Design of a minibinder against cobalt-precorrin-7 (C5)-methyltransferase

A surface that mixes hydrophobic side chains with charged groups and exposed backbone makes competing demands on a binder, which must shield the former from water while supplying partners for any polar groups it buries. The site examined here, on cobalt-precorrin-7 (C5)-methyltransferase from Syntrophomonadaceae, posed this problem for a helical minibinder of 74 residues. All structures and effects on binding were computed, with outcomes judged by an interface score rather than by experiment.

The target sequence, possibly a single domain of the enzyme, was: MSNKVTIVGTGPGDIRYITPMALEKIKNADVLVGPKRLLDELATPQQIQIFLNKNLKEITENIYKYQNNKKVVVMVSGDTGLFSYANYLSSYIEAKYLEIIPGISSVQLMFARLKRSWENAQMISVHGRNDENLVQKIKSNPISAVLTGNPWTVTEISKHLLKHGVPNLDVAVGKDLSYPEEQIIYSNLEELTKDRADYNNSVMVIFNE

The starting binder was: GQIDKERWEKNRDELDEIVENGSEEERELLAKIAKILFPEYDYEEDLDEVLGKIADFMLEGEFDNVEELMKAFQ

Co-folded model of the target and the binder:
Amino acid sequence: MSNKVTIVGTGPGDIRYITPMALEKIKNADVLVGPKRLLDELATPQQIQIFLNKNLKEITENIYKYQNNKKVVVMVSGDTGLFSYANYLSSYIEAKYLEIIPGISSVQLMFARLKRSWENAQMISVHGRNDENLVQKIKSNPISAVLTGNPWTVTEISKHLLKHGVPNLDVAVGKDLSYPEEQIIYSNLEELTKDRADYNNSVMVIFNE
Amino acid sequence: GQIDKERWEKNRDELDEIVENGSEEERELLAKIAKILFPEYDYEEDLDEVLGKIADFMLEGEFDNVEELMKAFQ
Repeated sequence: MSNKVTIVGTGPGDIRYITPMALEKIKNADVLVGPKRLLDELATPQQIQIFLNKNLKEITENIYKYQNNKKVVVMVSGDTGLFSYANYLSSYIEAKYLEIIPGISSVQLMFARLKRSWENAQMISVHGRNDENLVQKIKSNPISAVLTGNPWTVTEISKHLLKHGVPNLDVAVGKDLSYPEEQIIYSNLEELTKDRADYNNSVMVIFNE
Repeated sequence: GQIDKERWEKNRDELDEIVENGSEEERELLAKIAKILFPEYDYEEDLDEVLGKIADFMLEGEFDNVEELMKAFQ
């Protein structure tokens, strides 16, 4: 194998936040692998398109087939997707043939919107059903940035923190970051428990100063 | 949004079922999947977190159920 397979992170969502380096790789690819949405938005008719889906073996076999004489670029979104897929490919492709180009983090973007440094913020990502450490992390840090999603929503996190003795702290919520419908919402834990808005894929910044 | 959360919960329940009541072969394959996708985690010590991350991987890959996930790694 003489060519690298390039895995590009596409950023927080909107294509305007794809880095120039990632865009250059995408435009110059002979073969684009990715989810349907990104292929529909970014692929040209000249590019071979491979839908990134559950058929992992077939996708990997196609990557192998094309890698010998074509530039293969794999587009992924989300931090988990980028590195979990890179880890999967590493079972089949030696690391020296893999190149990773990161995307802009939604947390980075959130702190830019708040016009605050994230240097000393505690970054928290919760994927389990039972995170007893969440309360302690919030209490121990002056600023915490929580990547919300499954299973924990902004409302559920707010209820959980209050139930376990966290005071009614100020919170900023970044909803749909990077997209035209983006909202930055300034609130507090108590108000967020009553809010019925859909905060899926939001960044929640909790101030314990 | 809510449909993704419902699918996540269903997938998570299926993963838990394998851990608790699955065959030795199923449990071994699930542990292998966890090691491939999330090698930074200790599967047994971080089980709750790792199963949640696998459920998210299933959503992104558009797996309908855990059986499809298992077939992809066999």

In the starting model, the binder's first helix placed Glu9, Asp13 and Asp16 around target Arg129 and laid Trp8 against target Arg129, Asn150 and Pro151. Its third helix ran from the target loop containing His127 towards target Lys54, while binder Phe57, Phe63 and Phe73 gathered around target Leu56. Each mutant was made from, and compared with, the best design at that point, termed the template.

The first mutant combined K53R and F63G. Binder Lys53, in the third helix, had rested against target His127, and the loop residue Phe63 against target Lys54 and Leu56. Predicted affinity was lower, and the template was kept. Arg53 still met His127, but Gly63 made no lasting contact, and neighbouring Asp64 lost its salt bridge to target Lys54. Removing the ring and loosening the loop probably cost more than the new contacts of binder Leu37 and Phe57 with target tyrosines returned, although the mutations were not separated.

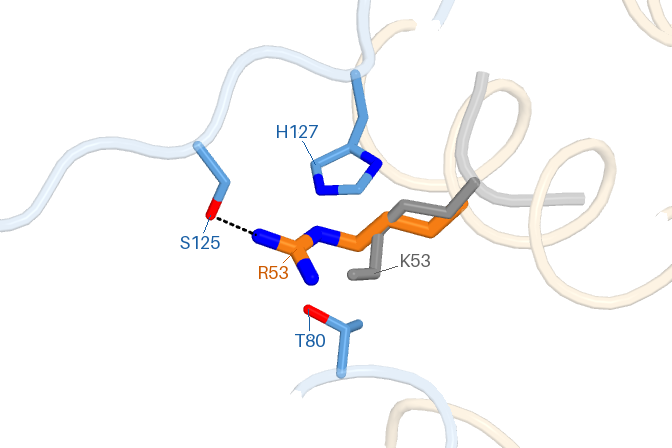
K53R, with the old side chain in gray, the new in orange, and target Thr80, Ser125 and His127 in blue. Throughout, dashed lines are the polar contacts of just the one model drawn; the text goes by what most predictions agree on, which may be fewer bonds.

G1L replaced the binder's N-terminal glycine, which had only grazed target Asn200. The mutant came out about level in the prediction and was not retained. Leu1 lay at the fringe of target Thr148 and Asn201, and the residues following it picked up contacts with target Asn150 and Asn200, without evident benefit.

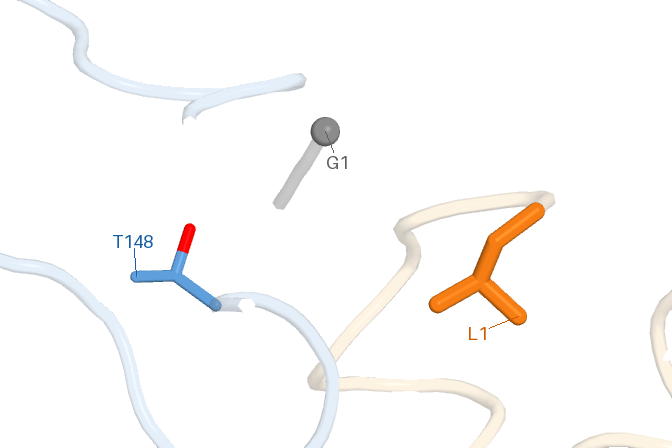
G1L near target Thr148, with the old binder superimposed on the new pose.

G61F altered the end of the third helix, where binder Gly61 had formed a main-chain hydrogen bond with the backbone of target Lys54. The mutation was predicted to strengthen binding, and this mutant became the template. Phe61 preserved the hydrogen bond and added packing against target Leu52, Asn53, Leu56 and Tyr85. The ring most likely covered partly hydrophobic surface that glycine, having no side chain, had left open.

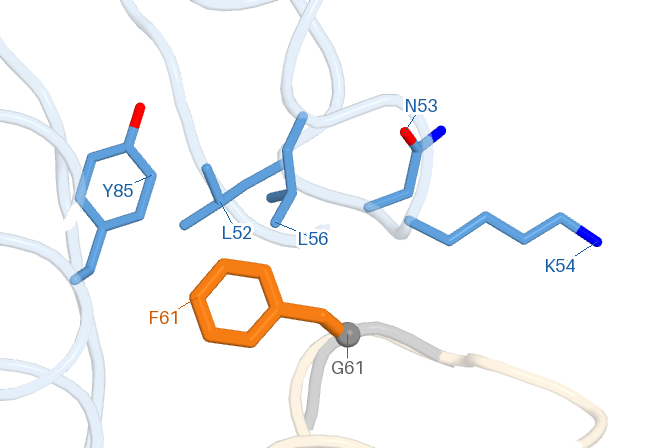
G61F among target Leu52, Asn53, Lys54, Leu56 and Tyr85.

D16P and L37M were introduced together. Asp16, in the first helix, had formed a salt bridge with target Arg129, while Leu37, in the second, had touched target Ser84 and hydrogen-bonded through its backbone to target Asn87. The mutant was expected to be a far weaker binder and was discarded. Met37 kept the backbone bond but not the Ser84 contact, Pro16 had no stable partner, and binder Glu9 also lost its hold on Arg129. Proline removes the charge and lacks the amide hydrogen that a helix uses, so it may have disturbed the acidic face, though a cost from Met37 could not be excluded.

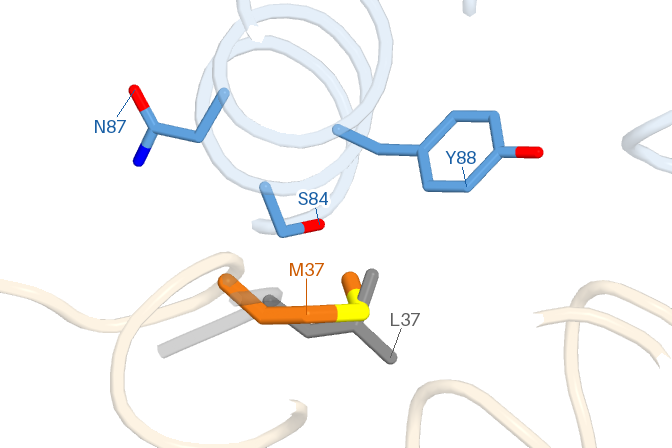
L37M beside target Ser84, Asn87 and Tyr88.

The next mutant carried G1S and K53L, at positions that had respectively brushed target Asn200 and lain against target His127. It came out ahead in the prediction, and both mutations joined G61F in the template. Ser1 remained peripheral and Leu53 stayed against His127, while binder Glu49 lost its hydrogen bonds to the backbone of target His127 and Gly128. Leucine can cover a histidine ring without bringing a charge into the interface, which offered a plausible explanation, but neither mutation was tested alone.

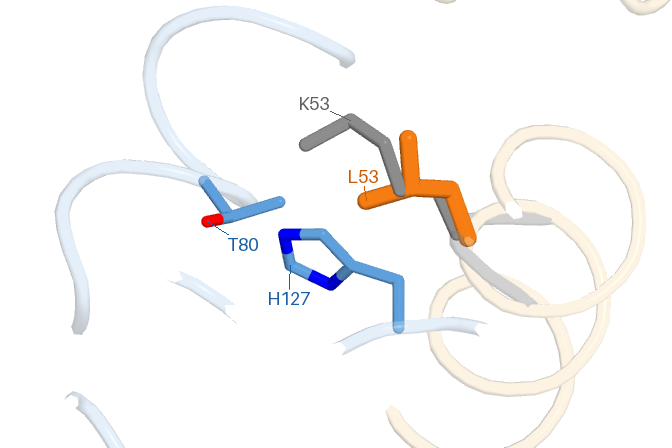
K53L with target Thr80 and His127.

Y41L and F63W changed two binder loop residues, of which Tyr41 had scarcely reached target His127 and Phe63 had covered target Lys54 and Leu56. This pair was inferior by the score and was dropped. Leu41 made no persistent contact, Trp63 met the same residues as phenylalanine, and binder Lys5 lost its hydrogen bond to the backbone of target Pro151. The larger indole may have fitted less well, or Tyr41 may have supported the fold; the contacts did not settle the matter.

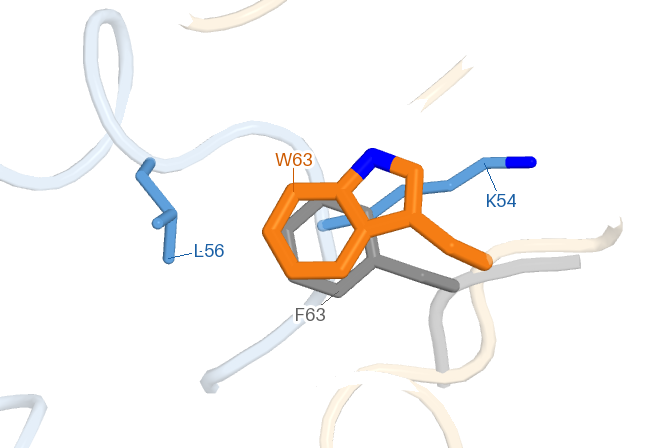
F63W against target Lys54 and Leu56.

E49Y was made in the third helix, where Glu49 now had only marginal contact with target His127 and Gly128. Predicted affinity was essentially unchanged, and the template stood. Tyr49 packed against His127 and hydrogen-bonded to the backbone of target Ser125, and binder Asp56 gained a hydrogen bond to His127. Such bonds replace others made with water, which may explain the lack of net gain.

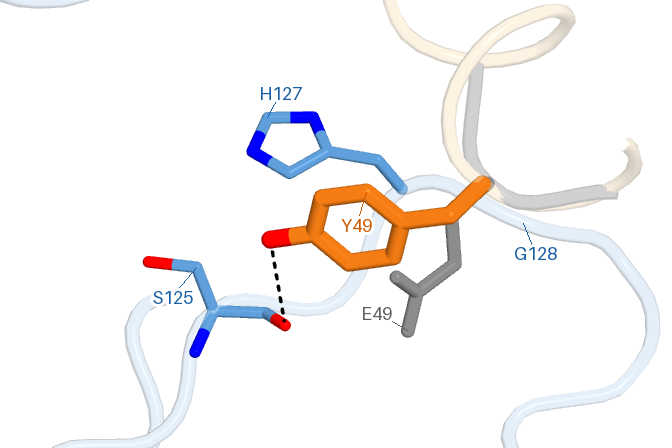
E49Y alongside target Ser125, His127 and Gly128.

D48T was paired with F73L. Binder Asp48, in the third helix, had lain against target Gly128 and Asn130 and hydrogen-bonded to the backbone of Arg129 and Asn130, while Phe73, in the fourth, had contacted target Leu56 and Tyr88. Together the mutations were predicted to weaken binding, and neither was kept. Thr48 retained only the Gly128 contact, whereas Leu73 still reached the partners of the phenylalanine. A carboxylate is well suited to accepting hydrogen bonds from loop amides, so its loss was a likely cause, although the smaller residue at position 73 may have contributed.

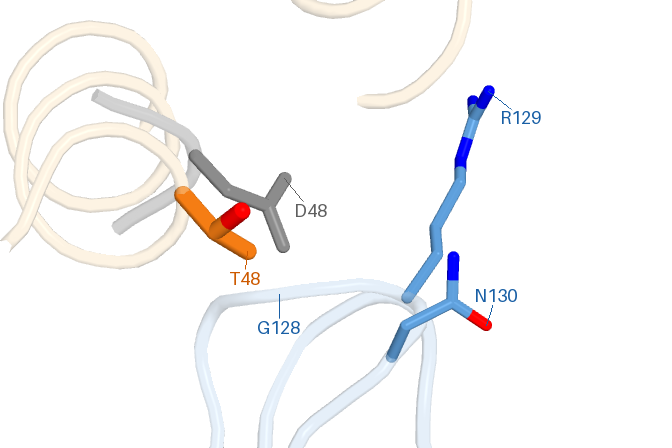
D48T next to target Gly128, Arg129 and Asn130.

S1E and K71H lay near opposite ends of the binder chain, where Ser1 had skimmed target Asn200 and Lys71 had skimmed target Lys57. The score hardly distinguished this mutant from the template, which was retained. Glu1 settled against Asn200 and His71 remained at the margin, suggesting that neither position bore much of the interaction.

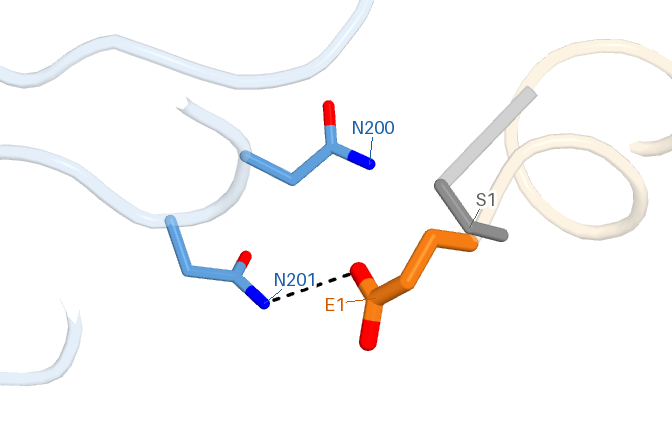
S1E near target Asn200 and Asn201.

F63L was then examined alone, replacing the binder ring that lay across target Lys54 and Leu56. It fell behind in the prediction and was set aside. Leu63 reached Lys54 but not Leu56, and the surrounding packing shifted: binder Phe73 left target Leu56 and binder Ile36 left target Tyr88, although binder Ala72 gained contact with both. Phenylalanine therefore seemed to organize this hydrophobic cluster, a reading consistent with the earlier mutants containing glycine or tryptophan here.

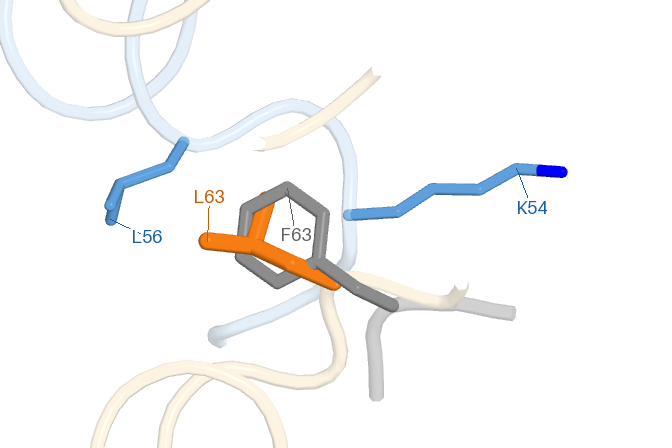
F63L beside target Lys54 and Leu56.

Another mutant combined P39Y and F73K. The binder's loop residue Pro39 had rested on target Asn87, and Phe73 on target Leu56 and Tyr88. Predicted affinity was much lower, so the template was unchanged. Tyr39 still met Asn87, but Lys73 exchanged the hydrophobic contacts for a hydrogen bond to target Ser91, and binder Ile36 separated from Tyr88. A charged residue was probably a poor cover for this patch, though removing proline may also have altered the loop.

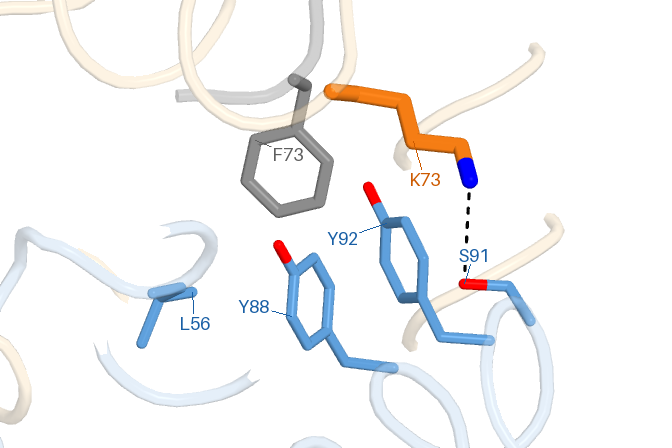
F73K with target Leu56, Tyr88, Ser91 and Tyr92.

D4H, early in the first helix, replaced an aspartate at the edge of contact with target Asn150. The mutant was expected to bind about as well as the template and was not adopted. His4 was similarly peripheral, so the charge here appeared to matter little.

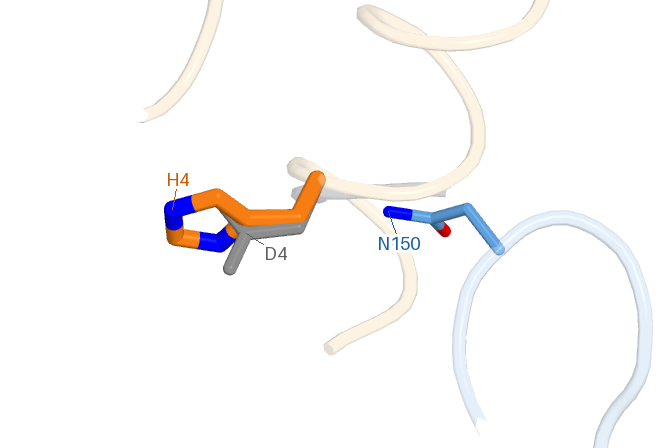
D4H near target Asn150.

E49K reversed the charge of binder Glu49, which sat loosely by target His127 and Gly128. No appreciable effect on binding was predicted, and glutamate was kept. Lys49 lay against target His127 and Glu132, with no salt bridge evident. Taken with E49Y, this suggested a position tolerant of very different side chains.

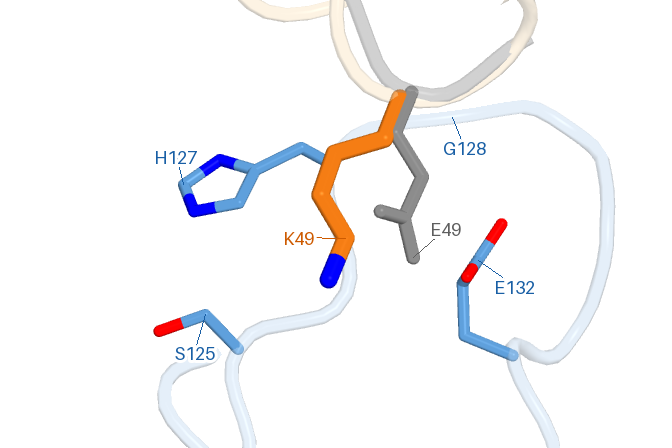
E49K among target Ser125, His127, Gly128 and Glu132.

L37G removed a side chain from the second helix, at a residue whose backbone had hydrogen-bonded to target Asn87. The mutant was inferior by the score and was not carried forward. Gly37 made the same bond, so the contacts did not account for the loss. Leucine may have supported the binder's own packing, and glycine generally destabilizes helices.

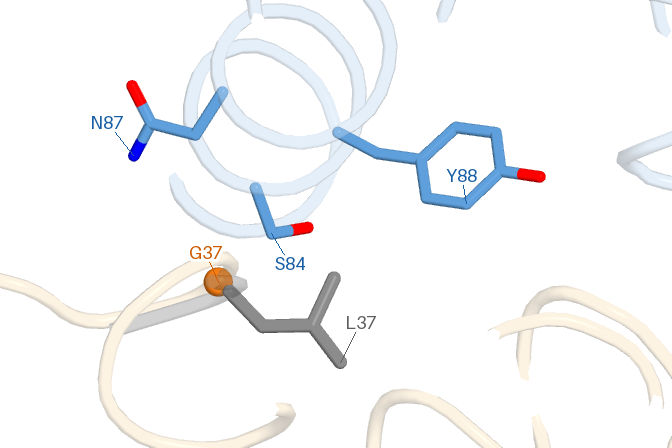
L37G alongside target Ser84, Asn87 and Tyr88.

K5R exchanged a first-helix lysine that had hydrogen-bonded to the backbone of target Pro151 and formed a salt bridge with target Glu156. Predicted affinity stayed about the same, and lysine remained in the template. Arg5 reproduced these interactions, presumably because either long, positively charged donor could reach the partners.

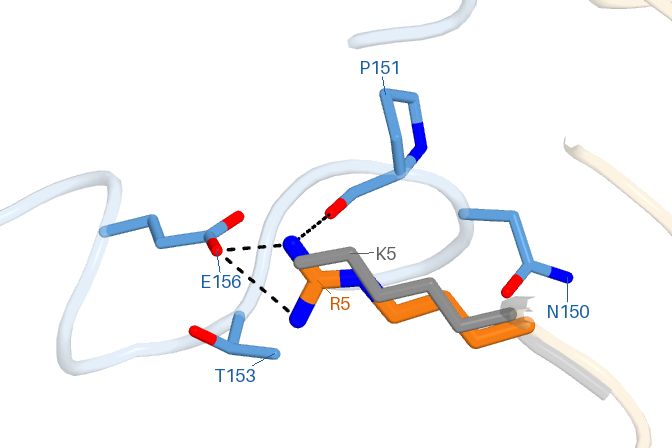
K5R with target Asn150, Pro151, Thr153 and Glu156.

D4E and D56N both lay near target Asn150, which binder Asp4 had just reached and Asp56, in the third helix, had engaged by a hydrogen bond. The mutant was on a par with the template by the score and did not replace it. Glu4 stayed marginal, Asn56 kept the bond and added another to the Asn150 backbone, and binder Glu49 regained its bonds to the backbone of target His127 and Gly128. The cost of removing water may again have offset the added polar contacts.

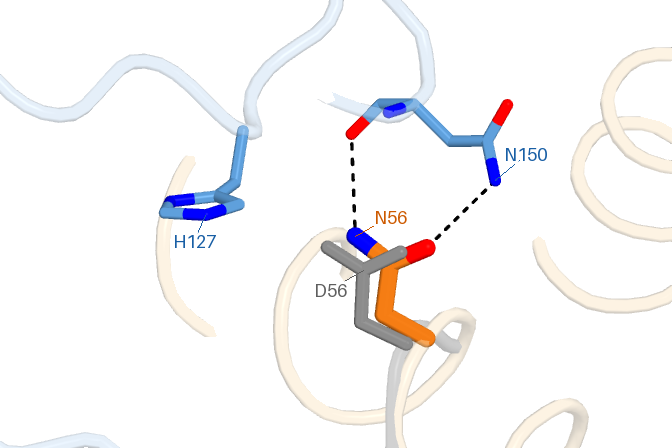
D56N beside target His127 and Asn150.

The best design overall carried G1S, K53L and G61F. It was expected to be a far stronger binder than the starting design, and its interface was predicted with confidence.

Its sequence was: SQIDKERWEKNRDELDEIVENGSEEERELLAKIAKILFPEYDYEEDLDEVLGLIADFMLEFEFDNVEELMKAFQ

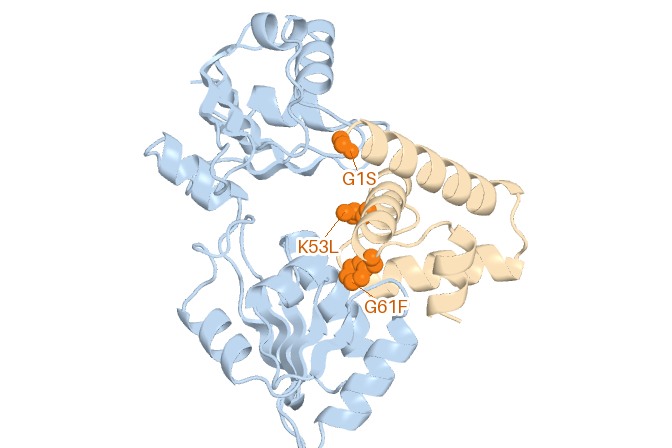
The final complex, with the target in pale blue, the binder in pale orange, and side chains that differ from the start as orange spheres.

The predictions favored a binder that covered target Leu56 and the nearby Tyr85 and Tyr88 with aromatic side chains. Single mutations supported phenylalanine at binder positions 61 and 63, paired mutations were consistent with it at 73, and the untested Phe57 completed the cluster. On the polar side, the favored design offered leucine at 53 to target His127, aspartate at 48 to the backbone of target Arg129 and Asn130, and a helix bearing Trp8 and acidic residues at 9, 13 and 16 to Arg129, although these preferences rested on paired mutations or modelled contacts alone. Either lysine or arginine served at binder position 5, opposite target Glu156, while positions 1, 4 and 49 tolerated variety, and extra contacts there did not by themselves raise predicted affinity. The changes to avoid, by these predictions, were resizing Phe63 and putting glycine at 37 and, less certainly, removing the carboxylate at 48, placing proline in the acidic helix, or bringing a charge into the hydrophobic cluster.